Q: The target is ribonuclease P/MRP protein subunit POP5 from Mesangiospermae: MVFKNRYMVMEVFMNPNREQASGDSIIITQFNISNAIKDSIMVNFGECGLAASLGSFQVKYVNPITNVCIIRASREEHEKVWASITMVRSIGNFPVVFNLLDLSGTYKSNEIVTLVQEIYRLLKPPH

The starting binder is an antibody Fv, its heavy (HC) and light (LC) chains each numbered sequentially: VH: QVQLVQSGAEVKKPGASVKVSCKAFGYTDHPYIIHWVRQAPGQGLEWVGWILPSKGSTNYAQKFQGRVTMTRDTSISTAYMELSRLRSDDTAVYYCARNKNGGPYIAIWGQGTMVTVSS VL: DIQMTQSPSSVSASVGDRVTIACRASESIDEYLNWYQQRPGKAPQLLIYAASNLQSGVPSRFSGSGSGTDFTLTINSLQPEDFATYYCQQAYDGPFTFGGGTKLEIK

Here is the predicted structure of the unmutated complex.
Amino acid sequence: MVFKNRYMVMEVFMNPNREQASGDSIIITQFNISNAIKDSIMVNFGECGLAASLGSFQVKYVNPITNVCIIRASREEHEKVWASITMVRSIGNFPVVFNLLDLSGTYKSNEIVTLVQEIYRLLKPPH
Amino acid sequence: QVQLVQSGAEVKKPGASVKVSCKAFGYTDHPYIIHWVRQAPGQGLEWVGWILPSKGSTNYAQKFQGRVTMTRDTSISTAYMELSRLRSDDTAVYYCARNKNGGPYIAIWGQGTMVTVSS
Amino acid sequence: DIQMTQSPSSVSASVGDRVTIACRASESIDEYLNWYQQRPGKAPQLLIYAASNLQSGVPSRFSGSGSGTDFTLTINSLQPEDFATYYCQQAYDGPFTFGGGTKLEIK
């Protein structure tokens, strides 16, 4: 089976690789994630690249507690969208880095809840 | 089952400040986010802001920027909203609300705290 | 800020009727719209999230649809306990504004 969409499960790191954070962070929303990615597509692939991606591009899920989000793009456009996501350096003047956790051809809300719970469990101290 | 219990009703004069508390009861083994929403008598719902208690990060509606401060004390599972320089149009029921389980959506509401501002 | 406009502001209906409530956003919010029910003297309760997803424990007679700027909440086979005020809320960008509400009165 060939799925027409790709779902990129992304983790957002707010203070990447800093030993002493300035202590500030932004609370991510559908808007600020979407806007940052669209701006990056525009910068890296121009107006034509953005227009080609807009028909399939959507931020399907944003969890501001875990900093996990899920971005949909068409099969044809997802590599450009993914590259653009990895090139995002800030959201609202806050330094960020996106990391791909999983790539899927389907979107199911119960799988998202499970993934978020697994990430949370892995982040808890082992003791 | 998670439950949010808010502090009791307050009567204040114009120019004063009010601090409303929101205590979480029940099991929660992961971080959550607290929204504050108000409702003037006979009126609709108005979003005030939100706080991520695990980090203390906040975001406020522009209308309240400079007058509202949201804080928390994680040791007692309690979030706070303080509104200063009160005026009569701040008279409202103030709600705290949070997400349920691992999702980001508001599903659990406190009982509300009536704040009355009158001379 | 994104303004949310609800219509009608009130509606009277009989038990068993089908009721549709509309919500319009001042700009596209994709599917990021929630619906709440508020019974008199009570805190609101989530009915529907992300335009069309039913919250756990909500009866199947409630449904939501729409995307972009135009959204609807539908109640099939209205029950006496559905007497309440209904609010939409956009969850796209802060501040997360609410509609003005729709009061549903049961005859």

A: All structures and binding outcomes here are computed predictions, not assay measurements.

Q: The first variant pairs HC Y32→W with LC F96→M. The tyrosine only grazes target I65, while the phenylalanine rests against target T29. What happens?

A: Predicted binding is weaker than for the starting design, which remains the running best. The variant has no reliable modelled placement, so contacts cannot explain the result, and neither mutation can be singled out.

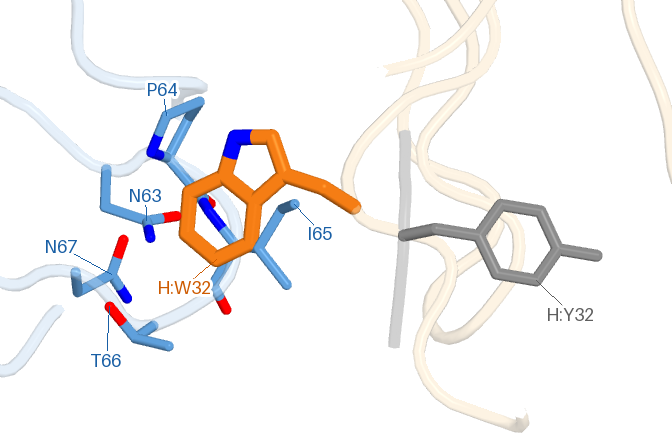
HC Y32→W is overlaid on the earlier pose near target P64 and I65, with the old side chain gray, the new one orange and target residues blue. Dashes in these pictures mark polar contacts in a single prediction; the description keeps to bonds found in a majority of the models.

Q: What about HC D29→V with LC Y32→D? The aspartate brushes target K124. The tyrosine lies against target Q30 and K60 and hydrogen-bonds to the V59 backbone.

A: The pair is expected to reduce affinity and is dropped. Its pose is uncertain. A short aspartate probably cannot reproduce the tyrosine's packing or reach, though the HC mutation may also contribute.

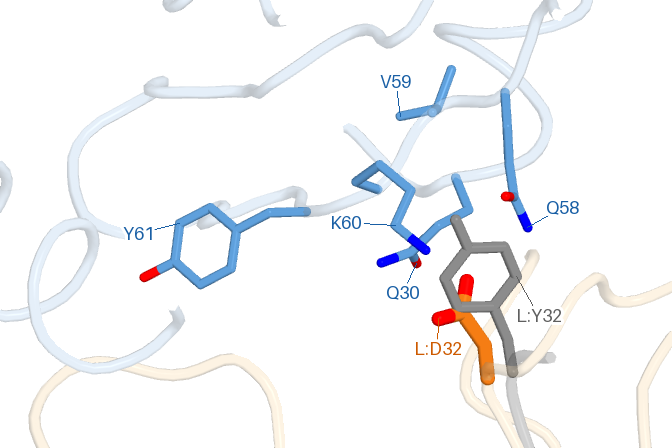
LC Y32→D is overlaid on the earlier pose beside target Q30, V59 and K60.

Q: HC L52, in CDR-H2, makes only slight contact with target P64 and I65. How does HC L52→I fare?

A: It is predicted to bind more tightly and becomes the running best. The isoleucine sits against target I27 and P64. Nearby, HC K55 now hydrogen-bonds to the backbone of target P64 and I65 and leans on I65, while packing is lost between HC N99 and target I65 and between LC F96 and target T29. Branching closer to the backbone may fit this hydrophobic patch better and help position the loop.

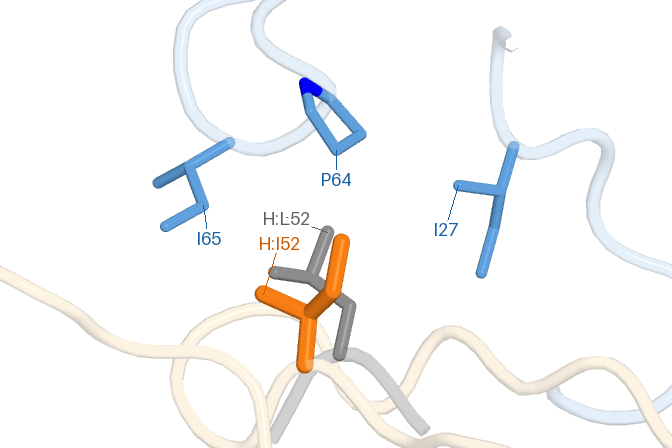
HC L52→I is shown with target I27, P64 and I65.

Q: HC Y32 in CDR-H1 and HC N99 in CDR-H3 both skim target I65. What do HC Y32→K and HC N99→S do together?

A: Predicted binding is much weaker, so neither is kept. No dependable pose emerges, and such light contacts do not account for so large a loss. One or both residues may support the binder's own loops.

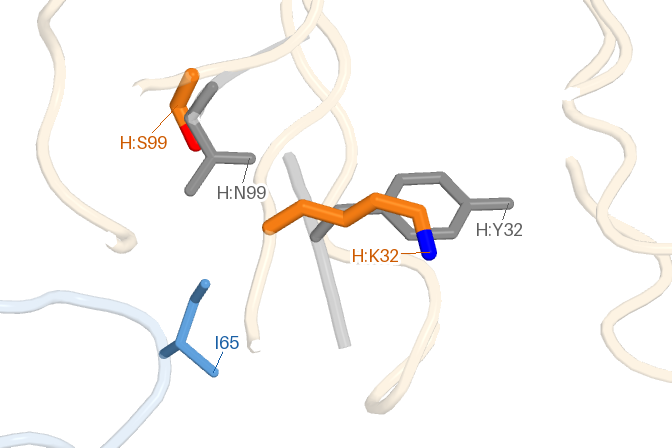
HC Y32→K and HC N99→S appear beside target I65.

Q: In the running best, HC I33 of CDR-H1 presses against target P64 and I65. What comes of HC I33→Y?

A: This is expected to hurt badly, and the isoleucine stays. The complex cannot be modelled with confidence, but a plausible reading is that the long aromatic side chain overfills a space suited to a compact aliphatic one.

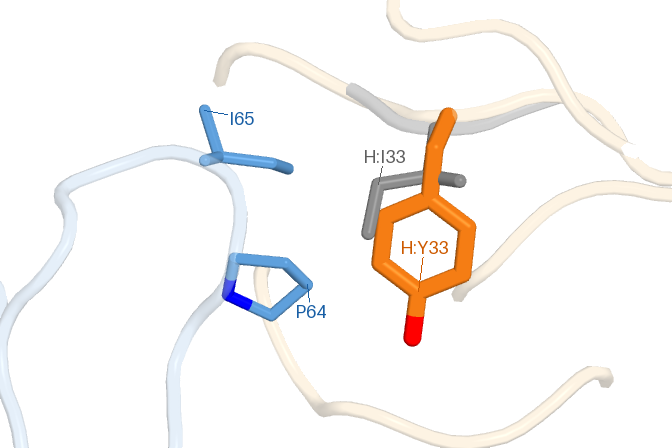
HC I33→Y is shown with target P64 and I65.

Q: Next come HC I52→L and HC K55→F. The isoleucine contacts target I27 and P64, while the lysine bonds to the P64 and I65 backbone and lies along I65. What is the prediction?

A: The variant is predicted to bind far more weakly and is set aside, with no trustworthy pose. It undoes the favorable mutation at HC 52, and phenylalanine's side chain cannot donate hydrogen bonds, so both changes may contribute.

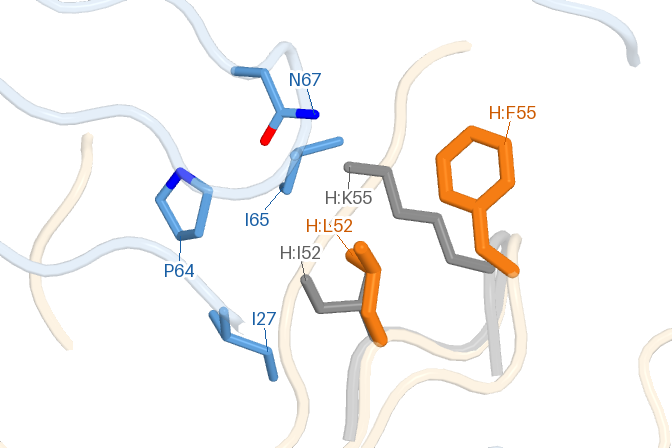
HC I52→L and HC K55→F are overlaid on the earlier pose near target I27, P64, I65 and N67.

Q: And HC H30→N with HC T58→A? Here the histidine just reaches target Y120, and the threonine grazes target G23, S25 and I27.

A: Together they are expected to enhance affinity, and both enter the running best. The asparagine has no persistent target contact in this model, and the alanine only brushes target I27. The contacts do not explain the gain or show which mutation supplies it.

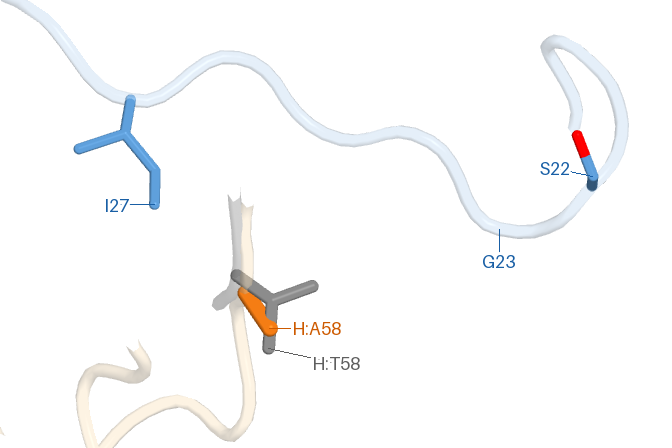
HC T58→A appears with target S22, G23 and I27.

Q: HC G102, in CDR-H3, lightly touches target Y61 and N63. What does HC G102→I do?

A: Predicted binding is essentially unchanged, so the running best keeps glycine. The isoleucine reaches target V113 and V116 on a helix, but HC S57 loses its hydrogen bond to target S25. The gain and loss may cancel.

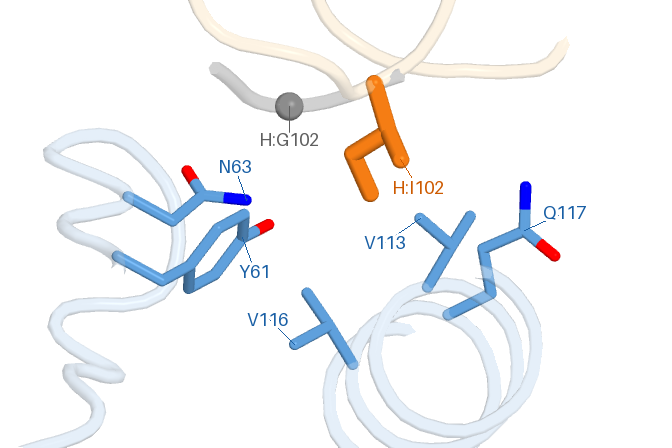
HC G102→I is shown among target Y61, N63, V113 and V116.

Q: HC I52 now nestles against target I27, P64 and I65. How about HC I52→V?

A: That is expected to hurt, and isoleucine is retained. Valine keeps only the packing against target I65, and HC N59 loses a hydrogen bond to the target S25 backbone. Valine branches like isoleucine but is one carbon smaller, so, taken with leucine, it suggests that both shape and reach matter.

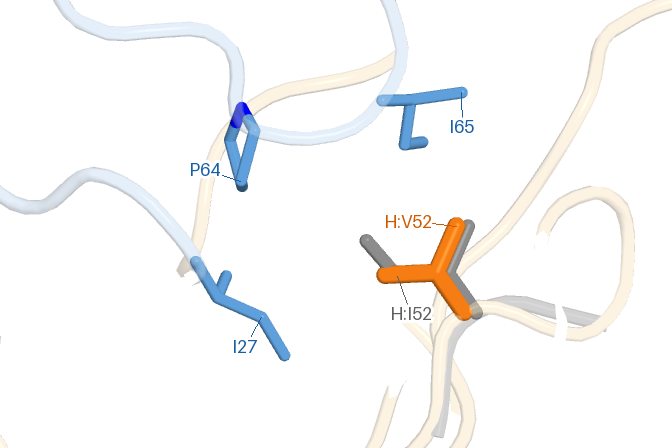
HC I52→V appears beside target I27, P64 and I65.

Q: HC K55 still bonds to the backbone of target P64 and I65 and rests on I65. What follows from HC K55→Y?

A: A large drop in affinity is predicted, so the lysine stays. The variant's placement is unresolved. Tyrosine can donate a hydrogen bond, but its rigid ring probably cannot deliver it where the flexible lysine does.

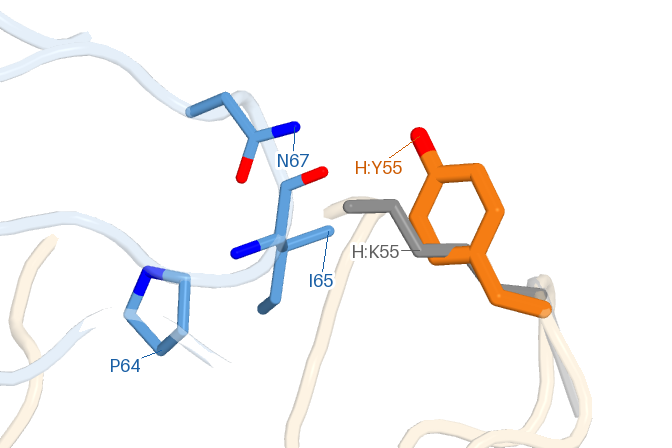
HC K55→Y is overlaid on the earlier pose near target P64, I65 and N67.

Q: Another variant combines HC Y32→V and LC Y92→S. The HC tyrosine skims target I65. The LC tyrosine, in CDR-L3, lies against target Q30 and F31 and shares backbone-to-backbone hydrogen bonds with them. How does it compare?

A: It is predicted to bind much more weakly than the running best and is not carried forward. There is no reliable pose to inspect. Serine could in principle keep the backbone bonds but would likely give up the ring's packing, and the HC mutation may add its own cost.

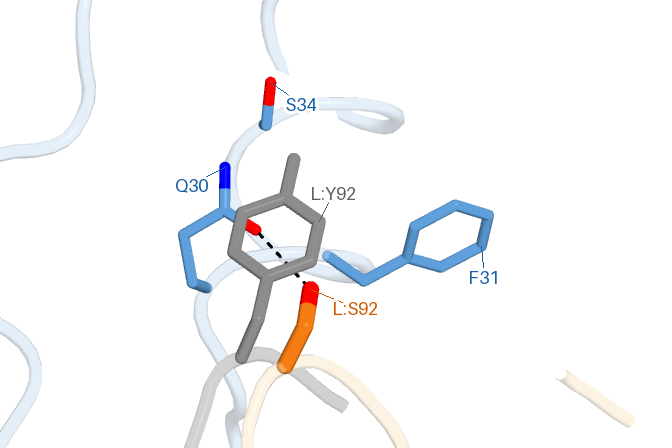
LC Y92→S is shown with target Q30, F31 and S34.

Q: Back at HC G102, with its faint contacts to target Y61 and N63, what about HC G102→P?

A: Predicted binding is stronger, making this the running best. The proline meets target V113 and V116, and its backbone hydrogen-bonds to target Y61. HC D29 gains a salt bridge with target K124, and HC N101 both hydrogen-bonds to and rests on target Y120. Isoleucine reaches the same valines without a net benefit, so proline's advantage may lie in restraining the loop in a useful shape.

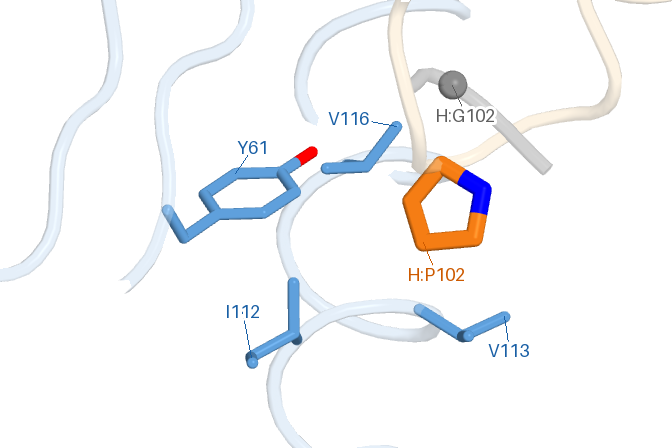
HC G102→P is shown near target Y61, V113 and V116, with the earlier binder overlaid on the new pose.

Q: HC K55 now hydrogen-bonds to target N67, in addition to its contacts with P64 and I65. What is the effect of HC K55→N?

A: It is expected to reduce affinity sharply and is not adopted. The asparagine holds no steady target contact, probably because it is too short. Also lost are the salt bridge from HC D29 to target K124, the packing of HC I52 against target I65, and the bond from HC P102 to target Y61. This suggests the lysine steadies the wider interface.

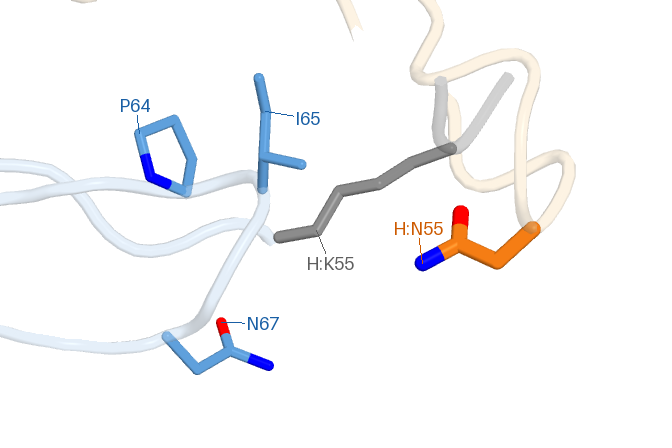
HC K55→N appears with target P64, I65 and N67.

Q: And HC K55→I, replacing the same lysine beside target P64, I65 and N67?

A: Predicted binding is far weaker, leaving the running best unchanged. No convincing pose is found. Isoleucine offers hydrophobic surface, but the site appears to need a long side chain with a hydrogen-bond donor at its tip.

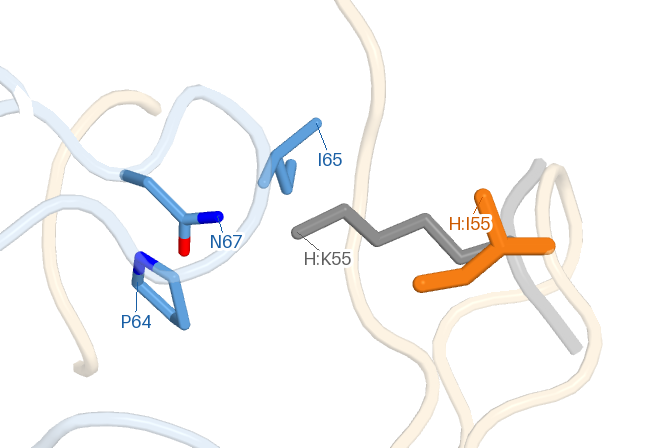
HC K55→I is overlaid on the earlier pose beside target P64, I65 and N67.

Q: LC Y92 engages target Q30 and F31 through packing and backbone hydrogen bonds. What happens with LC Y92→H?

A: The variant is predicted to bind more weakly, so tyrosine remains. Histidine keeps the same bonds and packing partners, so the contacts leave the loss unexplained. Its smaller, more polar ring may cover target F31 less well.

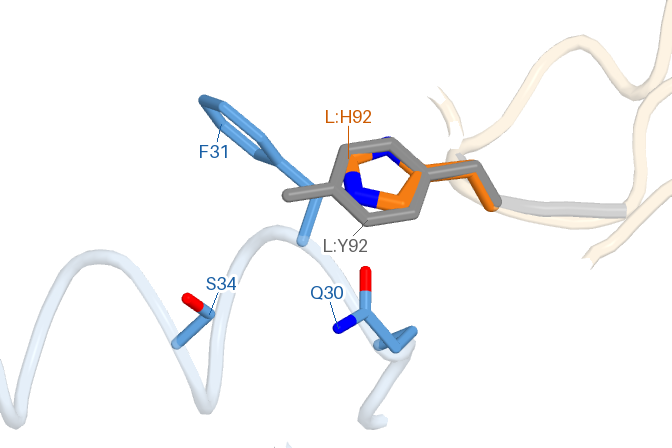
LC Y92→H is shown beside target Q30, F31 and S34.

Q: Which design is best overall?

A: The one carrying HC H30→N, HC L52→I, HC T58→A and HC G102→P. It is predicted to bind far more tightly than the start, and its interface is modelled with moderate confidence.

Its sequence is: VH: QVQLVQSGAEVKKPGASVKVSCKAFGYTDNPYIIHWVRQAPGQGLEWVGWIIPSKGSANYAQKFQGRVTMTRDTSISTAYMELSRLRSDDTAVYYCARNKNPGPYIAIWGQGTMVTVSS VL: DIQMTQSPSSVSASVGDRVTIACRASESIDEYLNWYQQRPGKAPQLLIYAASNLQSGVPSRFSGSGSGTDFTLTINSLQPEDFATYYCQQAYDGPFTFGGGTKLEIK

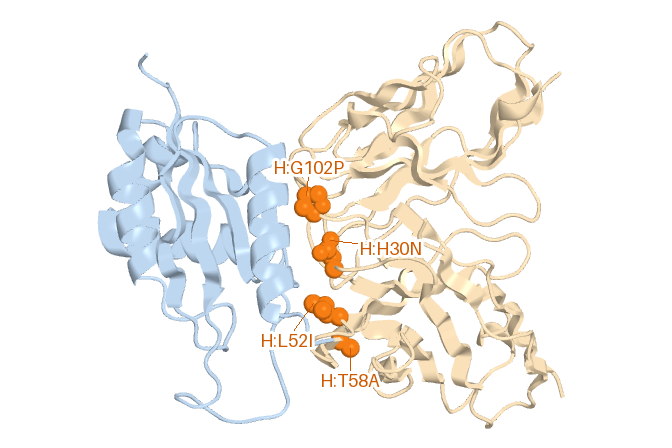
The whole final complex shows the target in pale blue and the binder in pale orange, with side chains that differ from the start as orange spheres.

Q: What does this target want from a binder?

A: The predictions favor a close hydrophobic fit around target I27, P64 and I65, supplied by isoleucines at HC 33 and HC 52 alongside HC W50. They strongly favor lysine at HC 55, reaching the backbone of that P64–I65 loop and target N67. In CDR-H3 they prefer proline at HC 102, against target V113 and V116, with HC N101 at target Y120 and, from CDR-H1, HC D29 pairing with target K124.

On the light chain, the models favor tyrosine at LC 92 against target Q30 and F31. They also place LC Y32 at target Q30 and V59, and the acidic LC E31 opposite target K60.

The predictions argue against tyrosine at HC 33, leucine or valine at HC 52, histidine at LC 92, and aromatic, short polar or purely aliphatic replacements for HC K55. Every variant that replaces HC Y32 or LC Y32 also has weaker predicted binding, but each carries a second mutation, so the case for keeping those tyrosines is less certain.